Q: The target is a glycosyl hydrolase 115 C-terminal domain-containing protein from Clostridiaceae.

Target sequence, possibly a single domain: MDVAIKFPICNIIACEDIAINSEQKMYICNPFTGSSGKIMKRFFTYTVIQGIPNGEQIFKIQLLDSGNKLVKQTDETKVKVEENLIRAKTQWTNIMFQQSGEHSLRVLLKCNNFFEVIGSSNLYIK

Starting antibody Fv, numbered sequentially along each chain: VH: EVQLQESGPGLVKPGGSLSLSCAASGFSISNYRLSWVRQTPERGLEWVAYIGAFEGLTYAPSTVKGRFTVSRDNAKNTLYLQMNSLTSEDTAVYYCAADDVWGPSLEEYWGQGTLVTVSS VL: DIQMTQSPASLSASVGDRVTITCRASENIDDYLAWYQQKPGKSPKLLVYNADSLAEGVPSRFSGSGSGTDFSLTISSLQPEDFATYYCQHSSVYTITFGSGTKLEIK

Backbone model:
Amino acid sequence: MDVAIKFPICNIIACEDIAINSEQKMYICNPFTGSSGKIMKRFFTYTVIQGIPNGEQIFKIQLLDSGNKLVKQTDETKVKVEENLIRAKTQWTNIMFQQSGEHSLRVLLKCNNFFEVIGSSNLYIK
Amino acid sequence: EVQLQESGPGLVKPGGSLSLSCAASGFSISNYRLSWVRQTPERGLEWVAYIGAFEGLTYAPSTVKGRFTVSRDNAKNTLYLQMNSLTSEDTAVYYCAADDVWGPSLEEYWGQGTLVTVSS
Amino acid sequence: DIQMTQSPASLSASVGDRVTITCRASENIDDYLAWYQQKPGKSPKLLVYNADSLAEGVPSRFSGSGSGTDFSLTISSLQPEDFATYYCQHSSVYTITFGSGTKLEIK
């Protein structure tokens, strides 16, 4: 194992859809940073994690409201990492926001016996 | 050869402030989640702050939130705890601890503890 | 917040005994539970993490088990150096919670 200590670089973006064509090209459709309504029936997040050790890694994503309370989270996702990279598409359905204001999507990586936040982005809910 | 060493013991009056430091030697703290844990015979071990390895986010329980602030200085290889508005309930032995986030198994280091006494 | 209920609070045993200490979480914590040993005047020492993974250098007479809400630490044949206080611990993303401890004393 030649894992060097690195700060992973994590980017997450919310969008209306993610499509992959027959040539394996990805399209992130209508990315957004907020919603004018308190209900989102369906949306996606695309997550890229760079500088992560190869091998089995576990991550999850949390959506928090403006008071840092959990709105929803994904199940833990087990990934066999190659080339120090994770790329993940996540579908979110039937999200009801109880609070307006700045919400956050947080990407969490399992570090032995605990999870660490490795990246985030904001969603503003009117 | 690995060592965490808390600053020496402190005596402070209620309402006062105290800053603790924890110096690491034999390893670099930059790969580590860093924590402060305190202990009394009556309450046992109680976590009071931690700072993450990656985003530098800090966390504290409601019992000390707003009064205690954890920070790290990776260049000085040192962890800090700023304690404000102290009461007698904050009297305890304070430990610093470091958790390796990348190792093949969980590696954890603890300081030897430093007594903080809050009394008039 | 997650609460960790540890039992018994104290336990007397003889060298060679098999002892088991339990820890119950107030909600499902999967296998994210650790066990610590602490001798008087010393800092805590990690024994077990992820419920059943033995930390480096810990003797094989120690074992952890459980998942969800119910966990145990077992010492299969108690040695003189094992008389100590034992704590369970859970770490979530945002909080760290210790059990109240089990003091293991020589009979």

A: All structures and binding effects here are computed predictions, not experimental measurements.

Q: The first round is heavy F54H + light Y49F. Which way does binding move?

A: Predicted binding deteriorates sharply. In the starting design, heavy F54 rests against target P8, C111, E116 and I118, while light Y49, a framework residue, meets target N113. The variant has no reliable pose. Histidine is smaller and more polar, so it may suit that mostly hydrophobic patch poorly, but either substitution could be responsible. The start remains the running best.

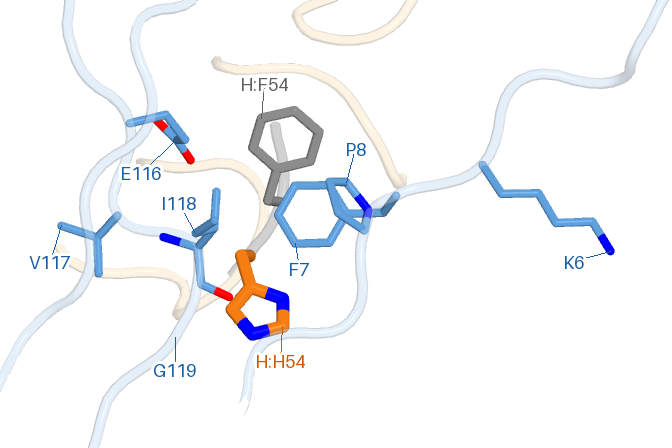
Heavy F54H is shown with target F7, P8, E116 and I118, with the old side chain gray, the new one orange and target residues blue. Only one of the repeated predictions is pictured each time, with dashes for its possible hydrogen bonds; the text follows the consensus of the predictions, so the two can differ.

Q: Does heavy D100P + light S91D improve binding?

A: Yes, in the prediction, and both carry forward. In CDR-H3, heavy P100 keeps the aspartate's backbone hydrogen bond to target N112. In CDR-L3, light S91 grazes target N113 and F114, and its replacement grazes only F114. Backbone hydrogen bonds appear from heavy F54 to target E116 and from heavy V101 to target N112. Light D30 no longer sits near the like-charged target E76, though light Y32 loses its packing against target K110. Proline may steady the loop, but this round cannot separate the substitutions.

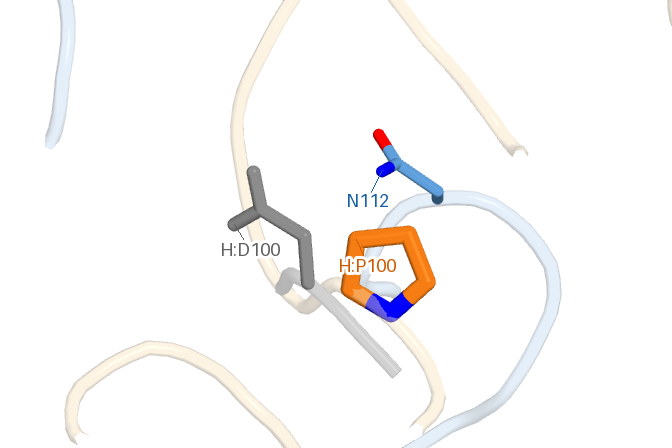
Heavy D100P is shown beside target N112.

Q: Is heavy E55L expected to enhance or reduce affinity?

A: It is expected to enhance it, and it joins the running best. In CDR-H2, the glutamate by now touches only target I118, whereas leucine covers both V117 and I118. A nonpolar side chain plausibly suits these hydrophobic strand residues better than a charged one. Elsewhere, light Y94 picks up target L64, and heavy V101 loses its hydrogen bond to target N112.

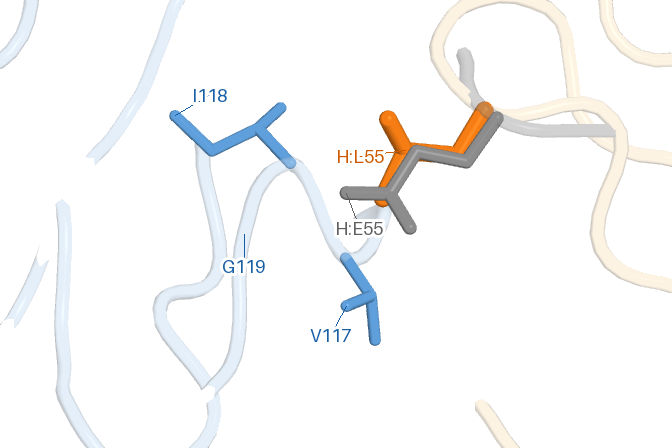
Heavy E55L is shown with target V117, I118 and G119.

Q: For heavy F54W + heavy L106Q, in which direction does binding change?

A: Modelled binding goes down, so neither is kept. Tryptophan covers the same target residues as heavy F54 now does, namely F7, P8, L109, C111, E116 and I118, but loses the backbone hydrogen bond to E116. In CDR-H3, heavy Q106 leans on target N112, which the leucine only brushes, and heavy N31 parts from target I5. The larger ring may displace the backbone, although the glutamine could also matter.

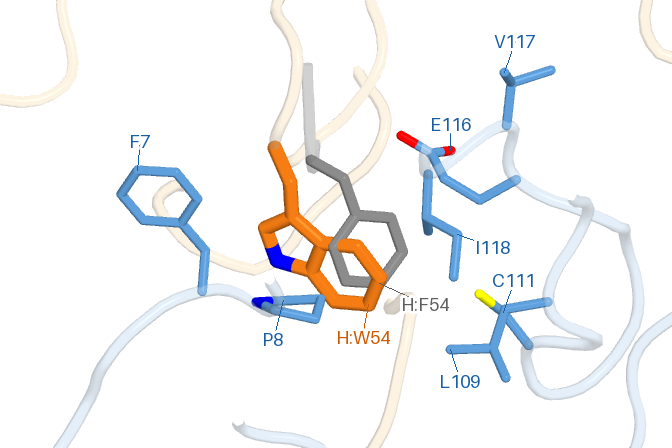
Heavy F54W is shown among target F7, P8, L109, C111, E116 and I118.

Q: Does the reversion heavy P100D improve binding?

A: No, it makes predicted binding worse, and the proline stays. In the running best, heavy P100 only skims target C111, N112 and F114. Aspartate makes a backbone hydrogen bond to N112, and heavy W102 reaches target I52, but heavy N31 loses target I5 and light Y94 loses target L64. Since proline touches so little, its advantage here may lie in loop shape.

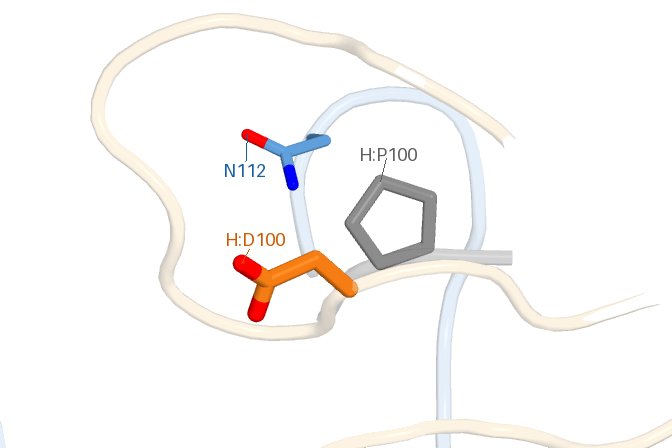
Heavy P100D is shown next to target N112.

Q: Should heavy N31K + heavy F54E + heavy Y59W raise or lower affinity?

A: It is expected to lower it greatly, and the set is dropped. Beforehand, heavy N31 in CDR-H1 touches target I5, heavy F54 fills its hydrophobic patch, and heavy Y59 in CDR-H2 scarcely reaches target R106 and V117. The variant cannot be placed with confidence. Glutamate among nonpolar residues and beside target E116 is a plausible liability, but its effect is not isolated.

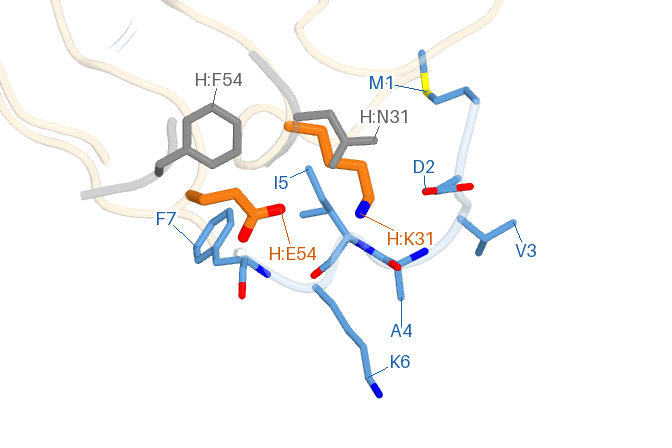
Heavy F54E and heavy N31K are laid onto the earlier design's pose, with target M1 through F7.

Q: Which way does heavy E107K shift binding?

A: Neither way: predicted binding is about the same, and the running best stands. This CDR-H3 position makes no lasting target contact with either charge, which may explain the tolerance. Heavy W102 gains a backbone hydrogen bond to target N112, while light Y94 loses touch with target L64.

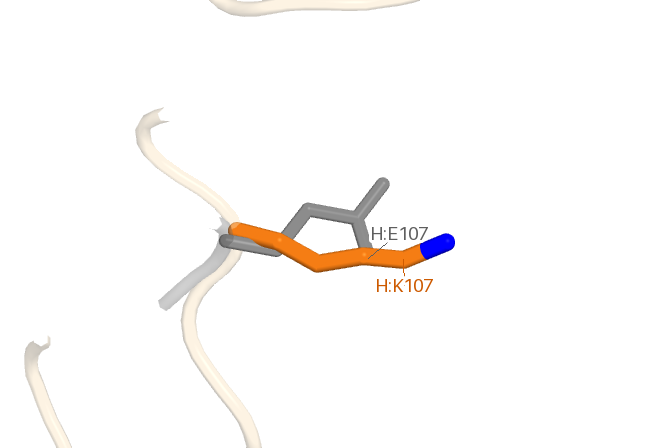
Heavy E107K is shown, with no target residue near enough to draw.

Q: Does heavy P100D + heavy E107K + light Y94D improve binding?

A: Yes, it is predicted to, and all three enter the running best. In CDR-L3, light Y94 hydrogen-bonds to target Q62 and lies against L64 and R106. Aspartate trades those contacts for a salt bridge with R106. Heavy position 100 touches the target only lightly before and after, and heavy position 107 still has no steady contact. Heavy L106 gains target N113, and light N50 gains a hydrogen bond to the backbone of target N112.

On the same background, heavy P100D alone is unfavorable and heavy E107K alone is neutral. That points to light Y94D and its charge pairing as the likely source of the gain, though the substitutions may act together.

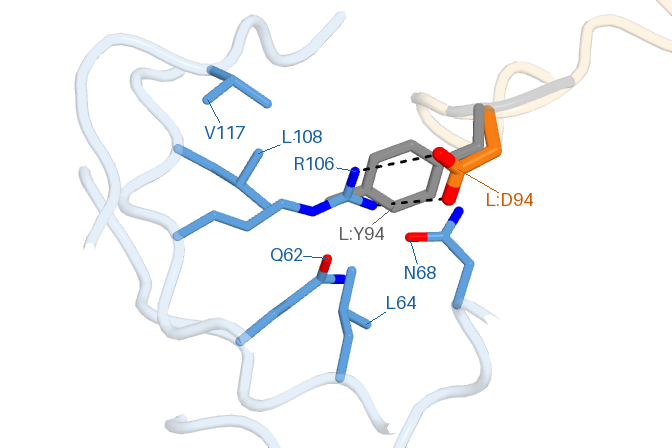
Light Y94D is shown with target Q62, L64 and R106.

Q: Is heavy R33W + heavy D99S + light V93I expected to be affinity-enhancing or affinity-reducing?

A: It is expected to be strongly reducing, and none is retained. Heavy R33 in CDR-H1 and heavy D99 in CDR-H3 both press against target F114, while light V93 in CDR-L3 sits on target L108 and F115. No dependable complex emerges for the variant. Resizing three side chains around these neighboring phenylalanines may spoil the fit.

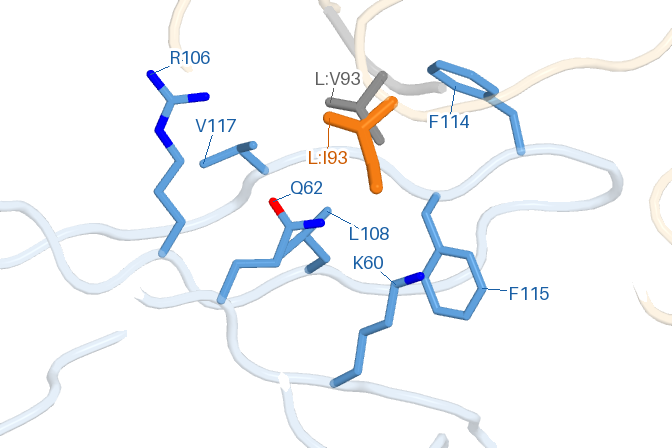
Light V93I is shown with target L108, F114 and F115.

Q: With heavy A53F + light D91Y, where does binding go?

A: Steeply downward in the model, leaving the running best unchanged. Heavy A53 in CDR-H2 makes a backbone hydrogen bond to target E116, and light D91 lies at the edge of target F114. One or both sites may lack room for an aromatic ring, but there is no trustworthy pose to confirm a clash.

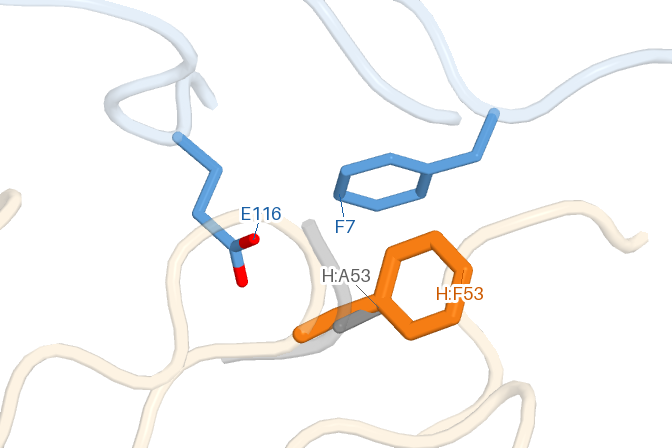
Heavy A53F is shown with target F7 and E116.

Q: Does heavy S28G + heavy L55S give better binding?

A: No, predicted binding is far worse, and both are discarded. Heavy position 28, in CDR-H1, has no stable target contact either way. Heavy L55 covers target V117 and I118, whereas serine merely brushes E116 and V117. Light N50 loses its hydrogen bond to target N112, while heavy D100 gains one. Lost hydrophobic packing would fit the earlier advantage of leucine over glutamate, although glycine may also loosen CDR-H1.

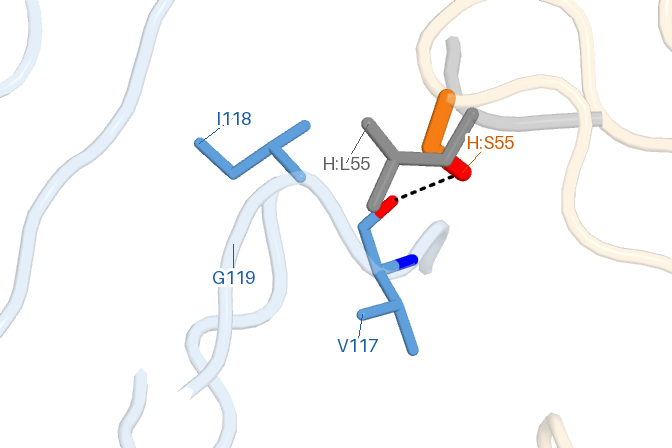
Heavy L55S is shown beside target V117, I118 and G119.

Q: Would heavy V101M + light V93Q enhance or reduce affinity?

A: A large reduction is expected, so both valines stay. Heavy V101 in CDR-H3 nestles against target C111 and F114, and light V93 against target L108 and F115. The variant's placement is uncertain. Methionine may be too long, or glutamine too long and polar, for these nonpolar sites.

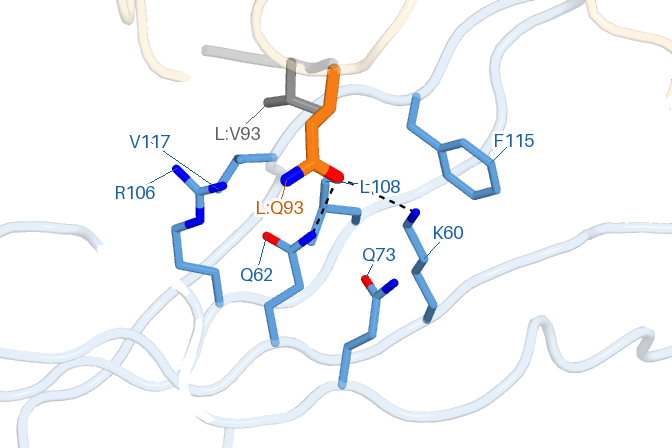
Light V93Q is shown with target K60, Q62, L108 and F115.

Q: For light N50P + light D94V, what is the direction of any change?

A: Computed binding deteriorates severely, and the pair is set aside. Light N50 in CDR-L2 hydrogen-bonds to the backbone of target N112, and light D94 pairs with target R106. No convincing bound arrangement is found. Proline cannot donate a hydrogen bond and valine cannot form a salt bridge, so either loss could contribute.

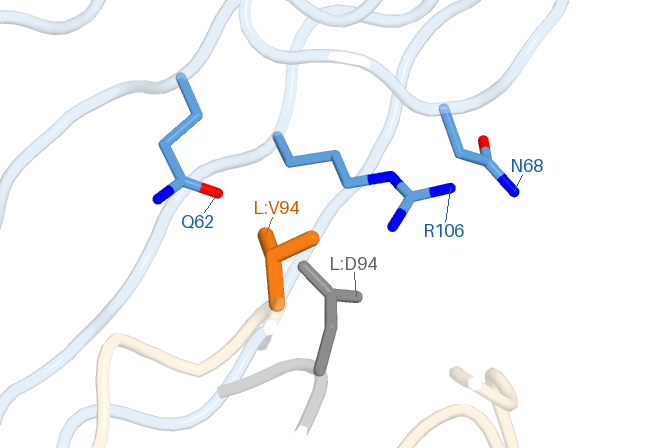
Light D94V is shown with target Q62, N68 and R106.

Q: Does heavy S28D + light Y32F improve binding?

A: No, it is predicted to weaken it, and neither carries forward. Heavy position 28 again makes no steady contact. Light Y32 in CDR-L1 hydrogen-bonds to target E76 and rests against E76 and F115, while phenylalanine keeps only F115. The missing hydroxyl is a reasonable explanation, though an indirect effect of heavy S28D remains possible.

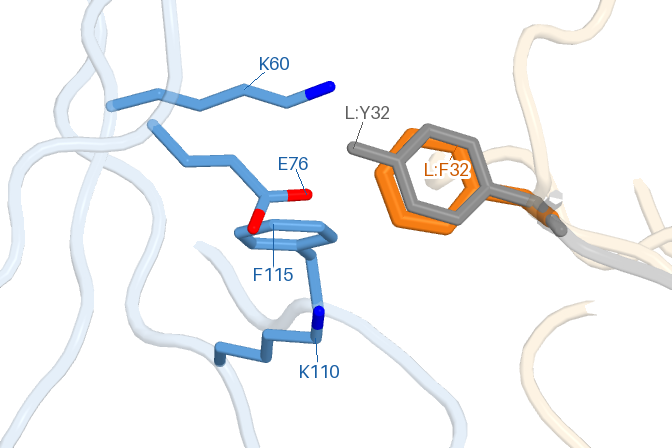
Light Y32F is shown with target K60, E76, K110 and F115.

Q: Which design is best overall?

A: The one from round eight, which differs from the start by heavy E55L + heavy E107K + light S91D + light Y94D, with heavy D100 restored. Its predicted binding is far better than the start's, and its interface is modelled with confidence.

Its sequence: VH: EVQLQESGPGLVKPGGSLSLSCAASGFSISNYRLSWVRQTPERGLEWVAYIGAFLGLTYAPSTVKGRFTVSRDNAKNTLYLQMNSLTSEDTAVYYCAADDVWGPSLKEYWGQGTLVTVSS VL: DIQMTQSPASLSASVGDRVTITCRASENIDDYLAWYQQKPGKSPKLLVYNADSLAEGVPSRFSGSGSGTDFSLTISSLQPEDFATYYCQHDSVDTITFGSGTKLEIK

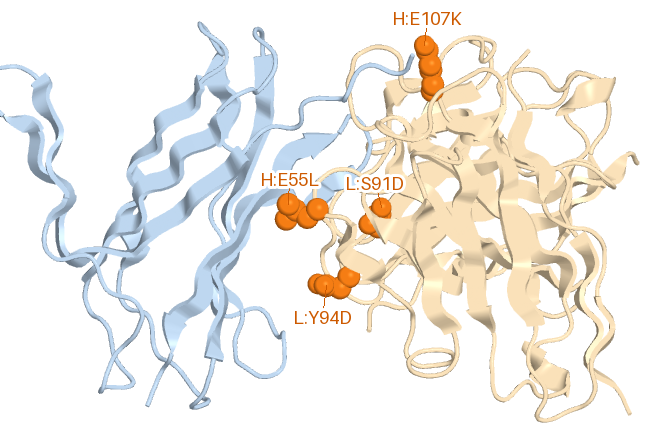
The final complex is shown with the target pale blue, the binder pale orange and the side chains that differ from the start as orange spheres.

Q: What does this target want from a binder?

A: The predictions favor hydrophobic cover along target F114 to I118 and the surface beside it. The clearest case, tested alone, is leucine at heavy 55 against target V117 and I118. Combined substitutions suggest keeping phenylalanine at heavy 54, compact valines at heavy 101 and light 93, a small residue at heavy 53, and heavy R33 and D99 against target F114.

Around that core, they favor matched polar partners: aspartate at light 94 for target R106, tyrosine at light 32 for target E76, and asparagine at light 50 for the backbone of target N112. They disfavor variants that put polar side chains at heavy 54 or 55, enlarge the closely packed residues, or remove those polar partners, although such changes mostly come in combinations and their individual costs remain uncertain.